# Reading the interface between a minibinder and an ABC transporter substrate-binding protein

The target is an ABC transporter substrate-binding protein from the Terrabacteria group, and the binder is a helical miniprotein of 68 residues. Every structure and outcome here is a computed prediction, with no affinity measurement behind it.

Target sequence: MNLTKTKKTTKLFTIILAASLLAGACSNNQSTDSDDTSGQTETPTDDSTTESKTSEKVTLTLLAYDSFTPSPNIFDDFTAQTGINVEISLGGDAGELVTKAGLTSGNPEADVLWGVDNTLLSRATSKNIFTPYATKNLADLDESARKLVPNNEATPVDTGDVCINYDVNWFKQRNLAPPLTLRALTSSNYANLLVVPSPVSSSPGLAFMLATIAEFGQDGWGDYWKSLKQNGTLIVSDWTTAYYTEFSGSSGKGDRPIVVSYGSSPPAEMIFANPRPTTAPTAVAALTCFRQVEFAGILRGTKHEREAQLLIDYLTDIKFQEDLPLTLFVYPANTKANLPEDFVKYSLRPESPLQLDPDLISNNLLFWLDEFTNIVLR

Starting binder: MLRRSDFSDEPVRQFDEAVEFFRRRRGDPFADPESFERAYRYLEYRFRRLGMMRAFREYFLLVYGDRL

The predicted pose of the binder on its target:
Amino acid sequence: MNLTKTKKTTKLFTIILAASLLAGACSNNQSTDSDDTSGQTETPTDDSTTESKTSEKVTLTLLAYDSFTPSPNIFDDFTAQTGINVEISLGGDAGELVTKAGLTSGNPEADVLWGVDNTLLSRATSKNIFTPYATKNLADLDESARKLVPNNEATPVDTGDVCINYDVNWFKQRNLAPPLTLRALTSSNYANLLVVPSPVSSSPGLAFMLATIAEFGQDGWGDYWKSLKQNGTLIVSDWTTAYYTEFSGSSGKGDRPIVVSYGSSPPAEMIFANPRPTTAPTAVAALTCFRQVEFAGILRGTKHEREAQLLIDYLTDIKFQEDLPLTLFVYPANTKANLPEDFVKYSLRPESPLQLDPDLISNNLLFWLDEFTNIVLR
Amino acid sequence: MLRRSDFSDEPVRQFDEAVEFFRRRRGDPFADPESFERAYRYLEYRFRRLGMMRAFREYFLLVYGDRL
């Protein structure tokens, strides 16, 4: 990671964040003024440059969810290389993005959309919101993620995991093996030890419910949750209650050494602790992870299809991809991208994570949430 | 200009708890510019996972805008 301008970038980053927050009531306008210097129209001496410079600089609108927090200058190299400006437009959560893009399918208000995930992918493709594109980096992208979009309807841009996390010292002090599988959580050895954020009211809770469906099938997951409830599983309303109040491993006062959280939670314990610990206080049970995949796509009907293709290529290039772990706390989709040391050391990922077909999720999600309520919360 | 009354209670409660947790466990957020950036990144990390980033961006400015 190249942070040679960290001190100046830190001050500029802080000022940009304040300006972004002020402009965020309307839009993400921070990058607009730097495009004047992209009078880099003197990009010398490419025999093809004359076709691309007929009139004016193209500005692409990248529509993204509100949680899209890349480094403030991440698109500067793209603009320098291509002459294309990128303007980020934040449009709510991922579900709101798909709804908005669907309403304008074929005549979009943006050029590229970031943040459709595997729970929304089938809905996005059924609304025909994307123009297919095979990025130049396609062969480098995670194979399991590429299989979700076999016709390049959208492009995998990051992955994440929701996993069982546990308090390392709690188990070490008691000479008790931590739970390594979803089935293990029903053992009497783990009675009253698990806390889960609710699938109804939290994203990681939802992902954990999907994990149990992937593992035990549509006929078995209900009985599994009955067993978890009988084993004293605590269900709470949100992730911060689960992780910072009830879980013992976050340096809180909680009594529960096992929590549903993220594959990136043990690295985050290293990154945000002060003083920095010698080793992560928490760990992931690798066989419990549900793989989340996020996609970007070219919005069908954009007037800037070639420029949007170049942006997709940049979003999958090493530079953009290596920004993701410390900004969005997700993993690069590009397998050639390096992870920060804490991610390498403390986020062990299975080769065969739990997954579900996006169509299966789309067709059953509301039914499964209703079933969950009937099985567990009564 | 945004005011405290423009915010629902839940994002504000989450913000105050995260700042207090950071202060107790990660040190004074105002000790130097690097500490302030760490605090911002920690709050951002929590609010991304809560899905409350719009409220976070606005409330952070209300509370700490004079420090920027």

The binder's second helix supplies much of the starting interface. Its Y42, Y45 and R46 lie against a largely aromatic target surface formed by W239, Y244, F272 and F329, while its R48 and R49 combine packing with hydrogen bonds. On the first helix, binder F21 rests on target Y244. On the third, binder R54 forms a salt bridge with target D66.

Each round alters the running best, initially this design, and is compared with it.

## Round 1: Y42->H and M53->W

This pair is predicted to be severely damaging. Binder Y42 packs against target F272, and binder M53 against target D66 and S67, but the variant cannot be placed reliably. Histidine offers a smaller, more polar ring and tryptophan adds bulk, so either could upset the fit.

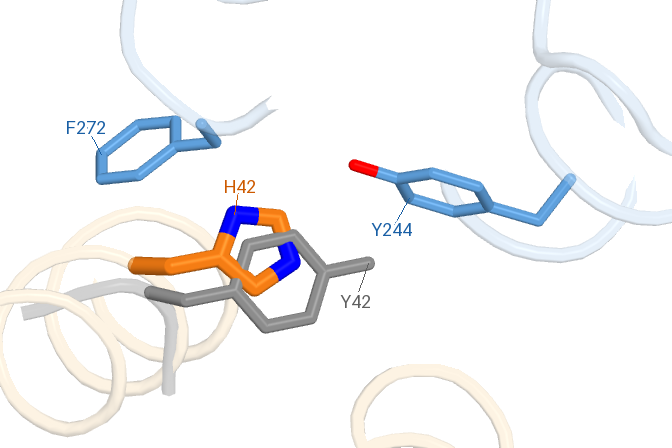
Y42->H overlaid on the earlier pose near target Y244 and F272, with the old side chain gray, the new one orange and target residues blue. Here and below, any dashes link polar atoms that lie close in one sampled model; the text goes by what most predictions agree on, which may be fewer bonds.

## Round 2: Y42->F, R48->L and R49->K

Together these substitutions are predicted to stabilize the complex, and the variant becomes the running best. In a shifted pose, binder F42 touches target Y244 as well as F272. Binder L48 gives up arginine's hydrogen bonds but keeps packing on target S67 and L328, and adds F329.

Binder K49 stays against target W239 and Y262, exchanging hydrogen bonds to S264 and S265 for one to the F329 backbone. More nonpolar packing plausibly suits this aromatic surface, though no single substitution can take the credit.

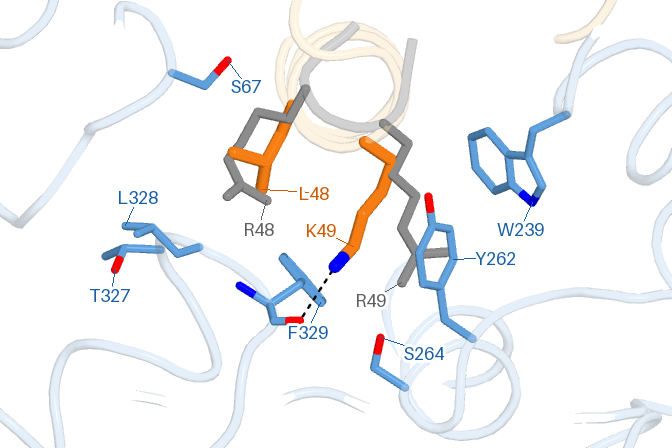
R48->L and R49->K among target S67, W239, Y262, S264, L328 and F329.

## Round 3: R38->Q and R41->Q

By the model, this variant is far less likely to bind. Binder R38 and R41 only graze target N274 and F272, respectively, yet no dependable pose emerges with the glutamines. Such light contacts do not explain the loss.

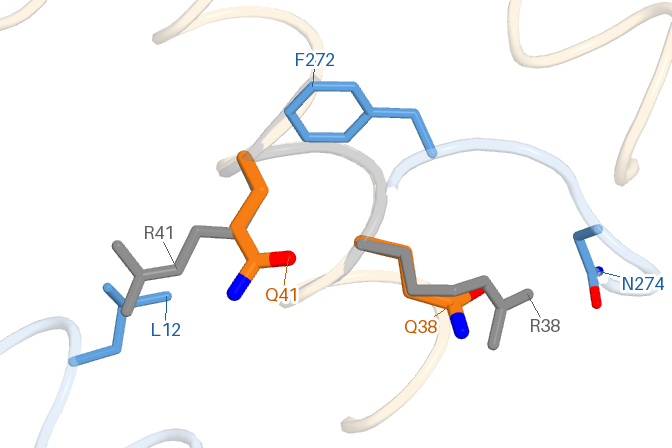
R38->Q and R41->Q overlaid on the earlier pose, with target L12, F272 and N274.

## Round 4: R46->M and L48->M

The methionines are predicted to destabilize the complex greatly. Packing partners barely change: binder M46 still meets target T240 and Y244, and binder M48 still meets target S67, L328 and F329. The lost charge or leucine's branched shape may matter, but the contacts give no clear cause.

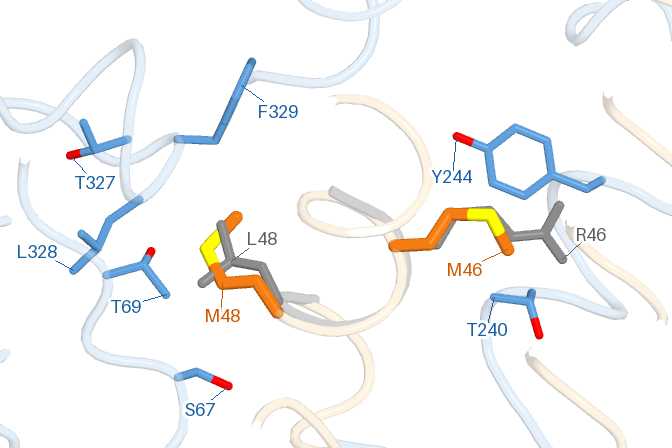
R46->M and L48->M beside target S67, T240, Y244, L328 and F329.

## Round 5: Q14->A and P33->E

These substitutions are predicted to be highly damaging. Binder Q14 packs and hydrogen-bonds with target T240, while binder P33 just brushes target K5. Alanine cannot make that side-chain bond, and replacing proline may alter the second helix. With no trustworthy pose for the variant, both explanations remain guesses.

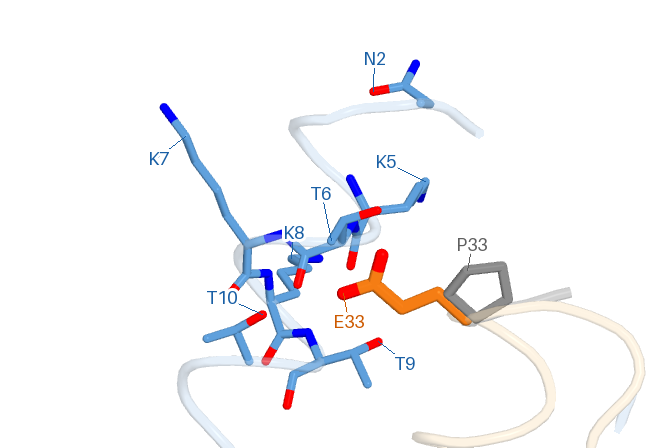
P33->E overlaid on the earlier pose near target K5, K7 and K8.

## Round 6: R24->D and R26->Y

The pair is predicted to be advantageous and is carried forward in the running best. Binder R24 has no lasting target contact, whereas D24 forms a salt bridge with target K253. Binder Y26 gives up arginine's salt bridge to target E269 but packs on F272, A273 and N274, keeping its backbone hydrogen bond to N274. Both the charge pairing and the broader packing could contribute.

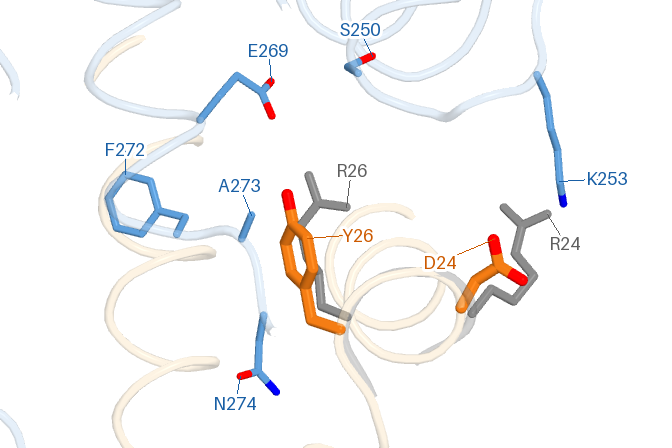
R24->D and R26->Y with target K253, E269, F272, A273 and N274.

## Round 7: L50->A and E58->Q

This combination is predicted to be tolerated, with no clear gain, so the running best stands. Binder L50 packs on target T240, whereas the smaller alanine only skims W239 and T240. Binder position 58 makes no persistent contact in either form. Binder K49 gains hydrogen bonds with target Y262 and L328, perhaps offsetting the lost packing.

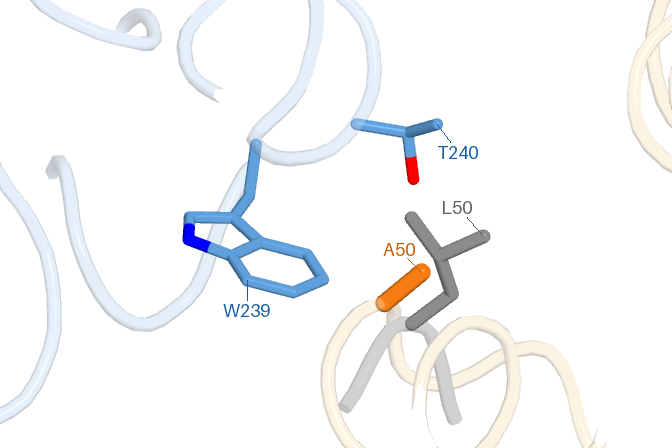
L50->A next to target W239 and T240.

## Round 8: Y40->K and L50->A

The variant is about as likely to bind, by the model, and is not kept. Binder K40 loses the tyrosine's packing on target I15 and I16, as might be expected of a charged group near hydrophobic side chains. The pose shifts, and binder R13 loses its salt bridge to target D238. With A50 present, binder K49 again gains the bonds to target Y262 and L328, which may compensate.

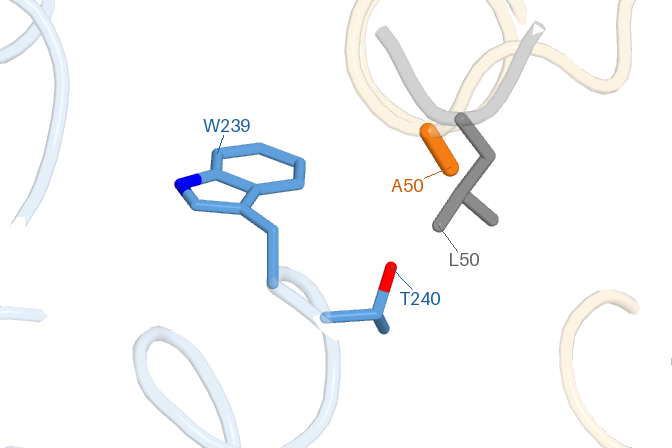
L50->A with target W239 and T240.

## Round 9: R13->I and P33->Y

A large destabilization of the complex is predicted for this pair. Binder R13 pairs with target D238, binder P33 has no stable contact, and the variant has no convincing pose. Isoleucine cannot form the salt bridge, but round 8 loses it without evident harm. Proline removal, shared with round 5, is a suspect, though it is never tested alone.

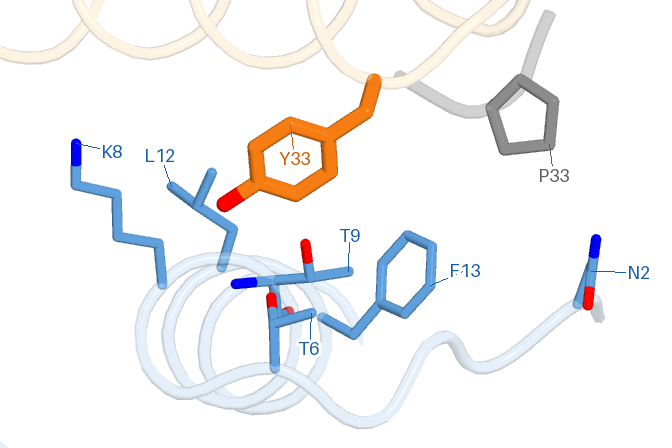
P33->Y overlaid on the earlier pose near target K8, T9, L12 and F13.

## Round 10: P11->F and L50->A

By the model, this variant is more likely to bind, and it takes over as the running best. Binder position 11 has no consistent target contact as either proline or phenylalanine. A50 again touches the target only lightly, and binder K49 again gains its extra bonds. Binder L48 adds a backbone hydrogen bond to target S67, while binder R13 and Q14 let go of target D238 and T240.

Since L50->A brings no gain with its earlier partners, F11 may help indirectly, perhaps by changing the first helix. The contacts do not settle this.

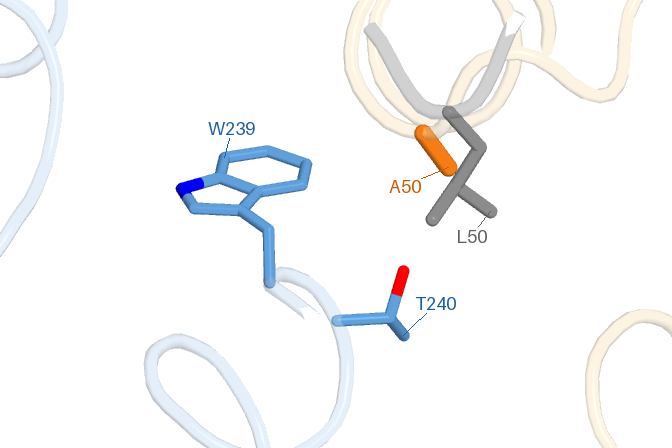
L50->A alongside target W239 and T240.

## Round 11: F21->N and K49->D

The substitutions are predicted to do major damage. Binder F21 packs on target Y244 and S251, and binder K49 sits among target W239, Y262 and F329. Neither replacement holds a contact, and the binder adopts a different pose. Asparagine lacks the ring, while aspartate probably has neither the reach nor the charge to engage the backbone carbonyls that lysine can use.

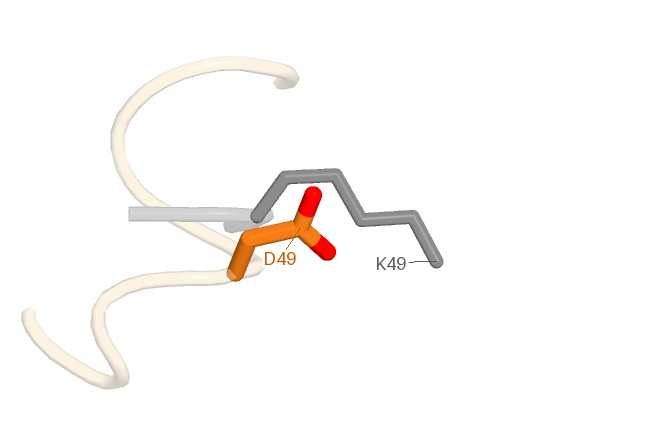
K49->D, with the old binder overlaid on the new pose and no target residue close enough to draw.

## Round 12: M53->Y and L68->A

This pair is predicted to destabilize the complex. Binder Y53 adds target T69 to methionine's contact with S67, but binder R57 loses its hydrogen bonds to the backbone of target D66 and F68. Binder A68 also gives up leucine's packing on target F13 and I16. Either the bulky ring or the shortened hydrophobic side chain could be responsible.

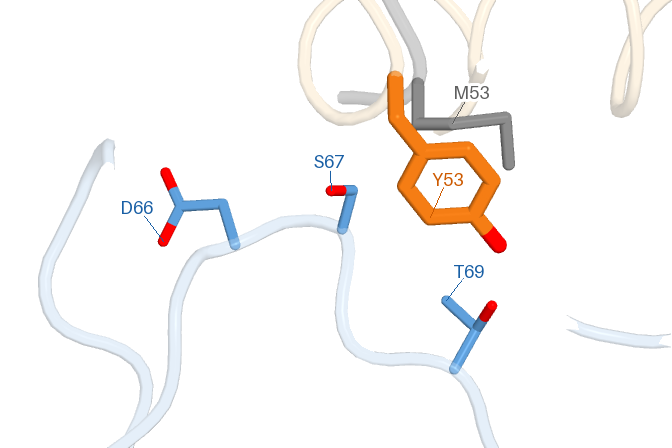
M53->Y beside target D66, S67 and T69.

## Round 13: F36->L, R54->E and F60->Y

The resulting design is less likely to bind, by the model. Binder E54 replaces a salt bridge to target D66 with a close pairing of negative charges. As the pose shifts, binder L36 and Y60 lose the phenylalanines' packing on target L12 and I16, respectively. Repulsion and reduced hydrophobic contact are both plausible causes.

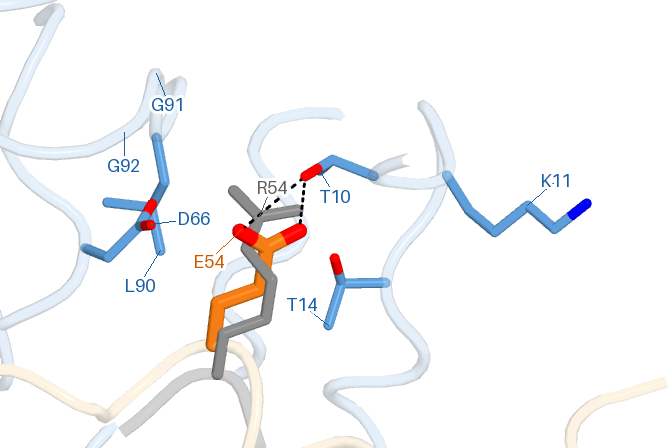
R54->E with target K11, D66, L90, G91 and G92.

## Round 14: E10->D, Y40->M and K49->Y

These three are predicted to be strongly damaging. Binder D10 no longer sits close to the like charge of target D238, and binder M40 packs on target F13 as well as I16; neither looks harmful. Binder Y49 still packs on target W239, Y262 and F329, but trades lysine's hydrogen bonds with Y262, L328 and F329 for one to S264. Losing those bonds and the positive charge is a reasonable, unisolated explanation.

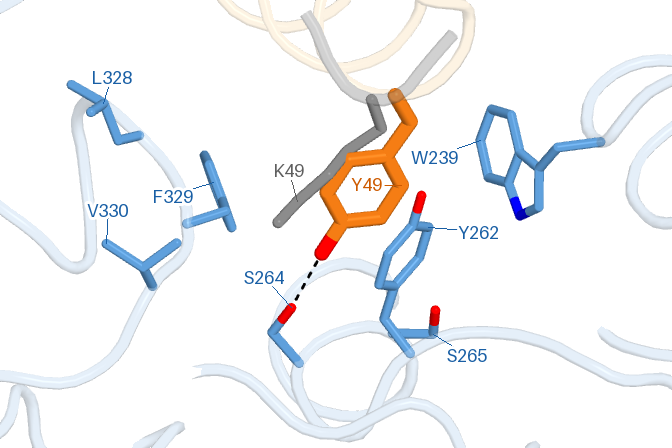
K49->Y among target W239, Y262, S264, L328 and F329.

## The final design

The overall best comes from round 10. It carries P11->F, R24->D, R26->Y, Y42->F, R48->L, R49->K and L50->A. It is predicted to be far more likely to bind than the start, and its interface is modelled with confidence.

Final binder: MLRRSDFSDEFVRQFDEAVEFFRDRYGDPFADPESFERAYRFLEYRFLKAGMMRAFREYFLLVYGDRL

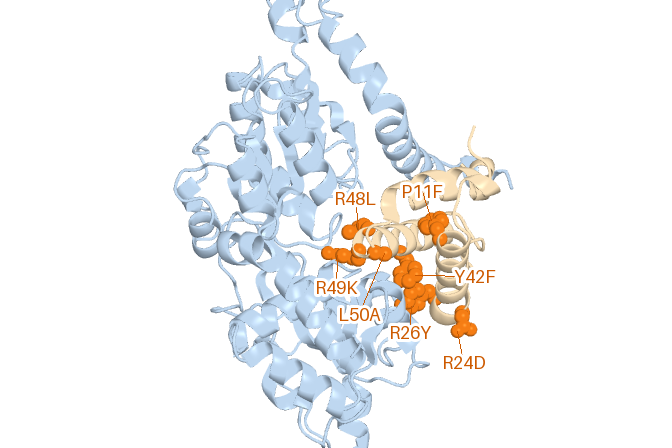
The whole final complex, with the target pale blue, the binder pale orange and side chains that differ from the start as orange spheres.

## What this target wants from a binder

The predictions favor aromatic side chains at binder positions 21, 26, 42 and 45, covering target Y244, F272 and F329, with leucine at 48 against target L328. At binder position 49 they favor a long, positive side chain. Lysine there packs among target W239, Y262 and F329 while bonding to the nearby backbone, and its neighbor at 50 can be small.

Around this core, the favored design pairs binder D24 with target K253 and binder R54 with target D66, while binder R57 bonds to the backbone of that same loop. Binder F36, F60 and L68 provide hydrophobic cover for target L12, F13 and I16.

The predictions discourage aspartate or tyrosine at binder position 49, an acid at 54, large rings at 53 and small polar groups at 21. They also suggest caution in replacing binder P33, R38, R41 or R46. Because every round combines substitutions, these preferences are inferences from groups of changes.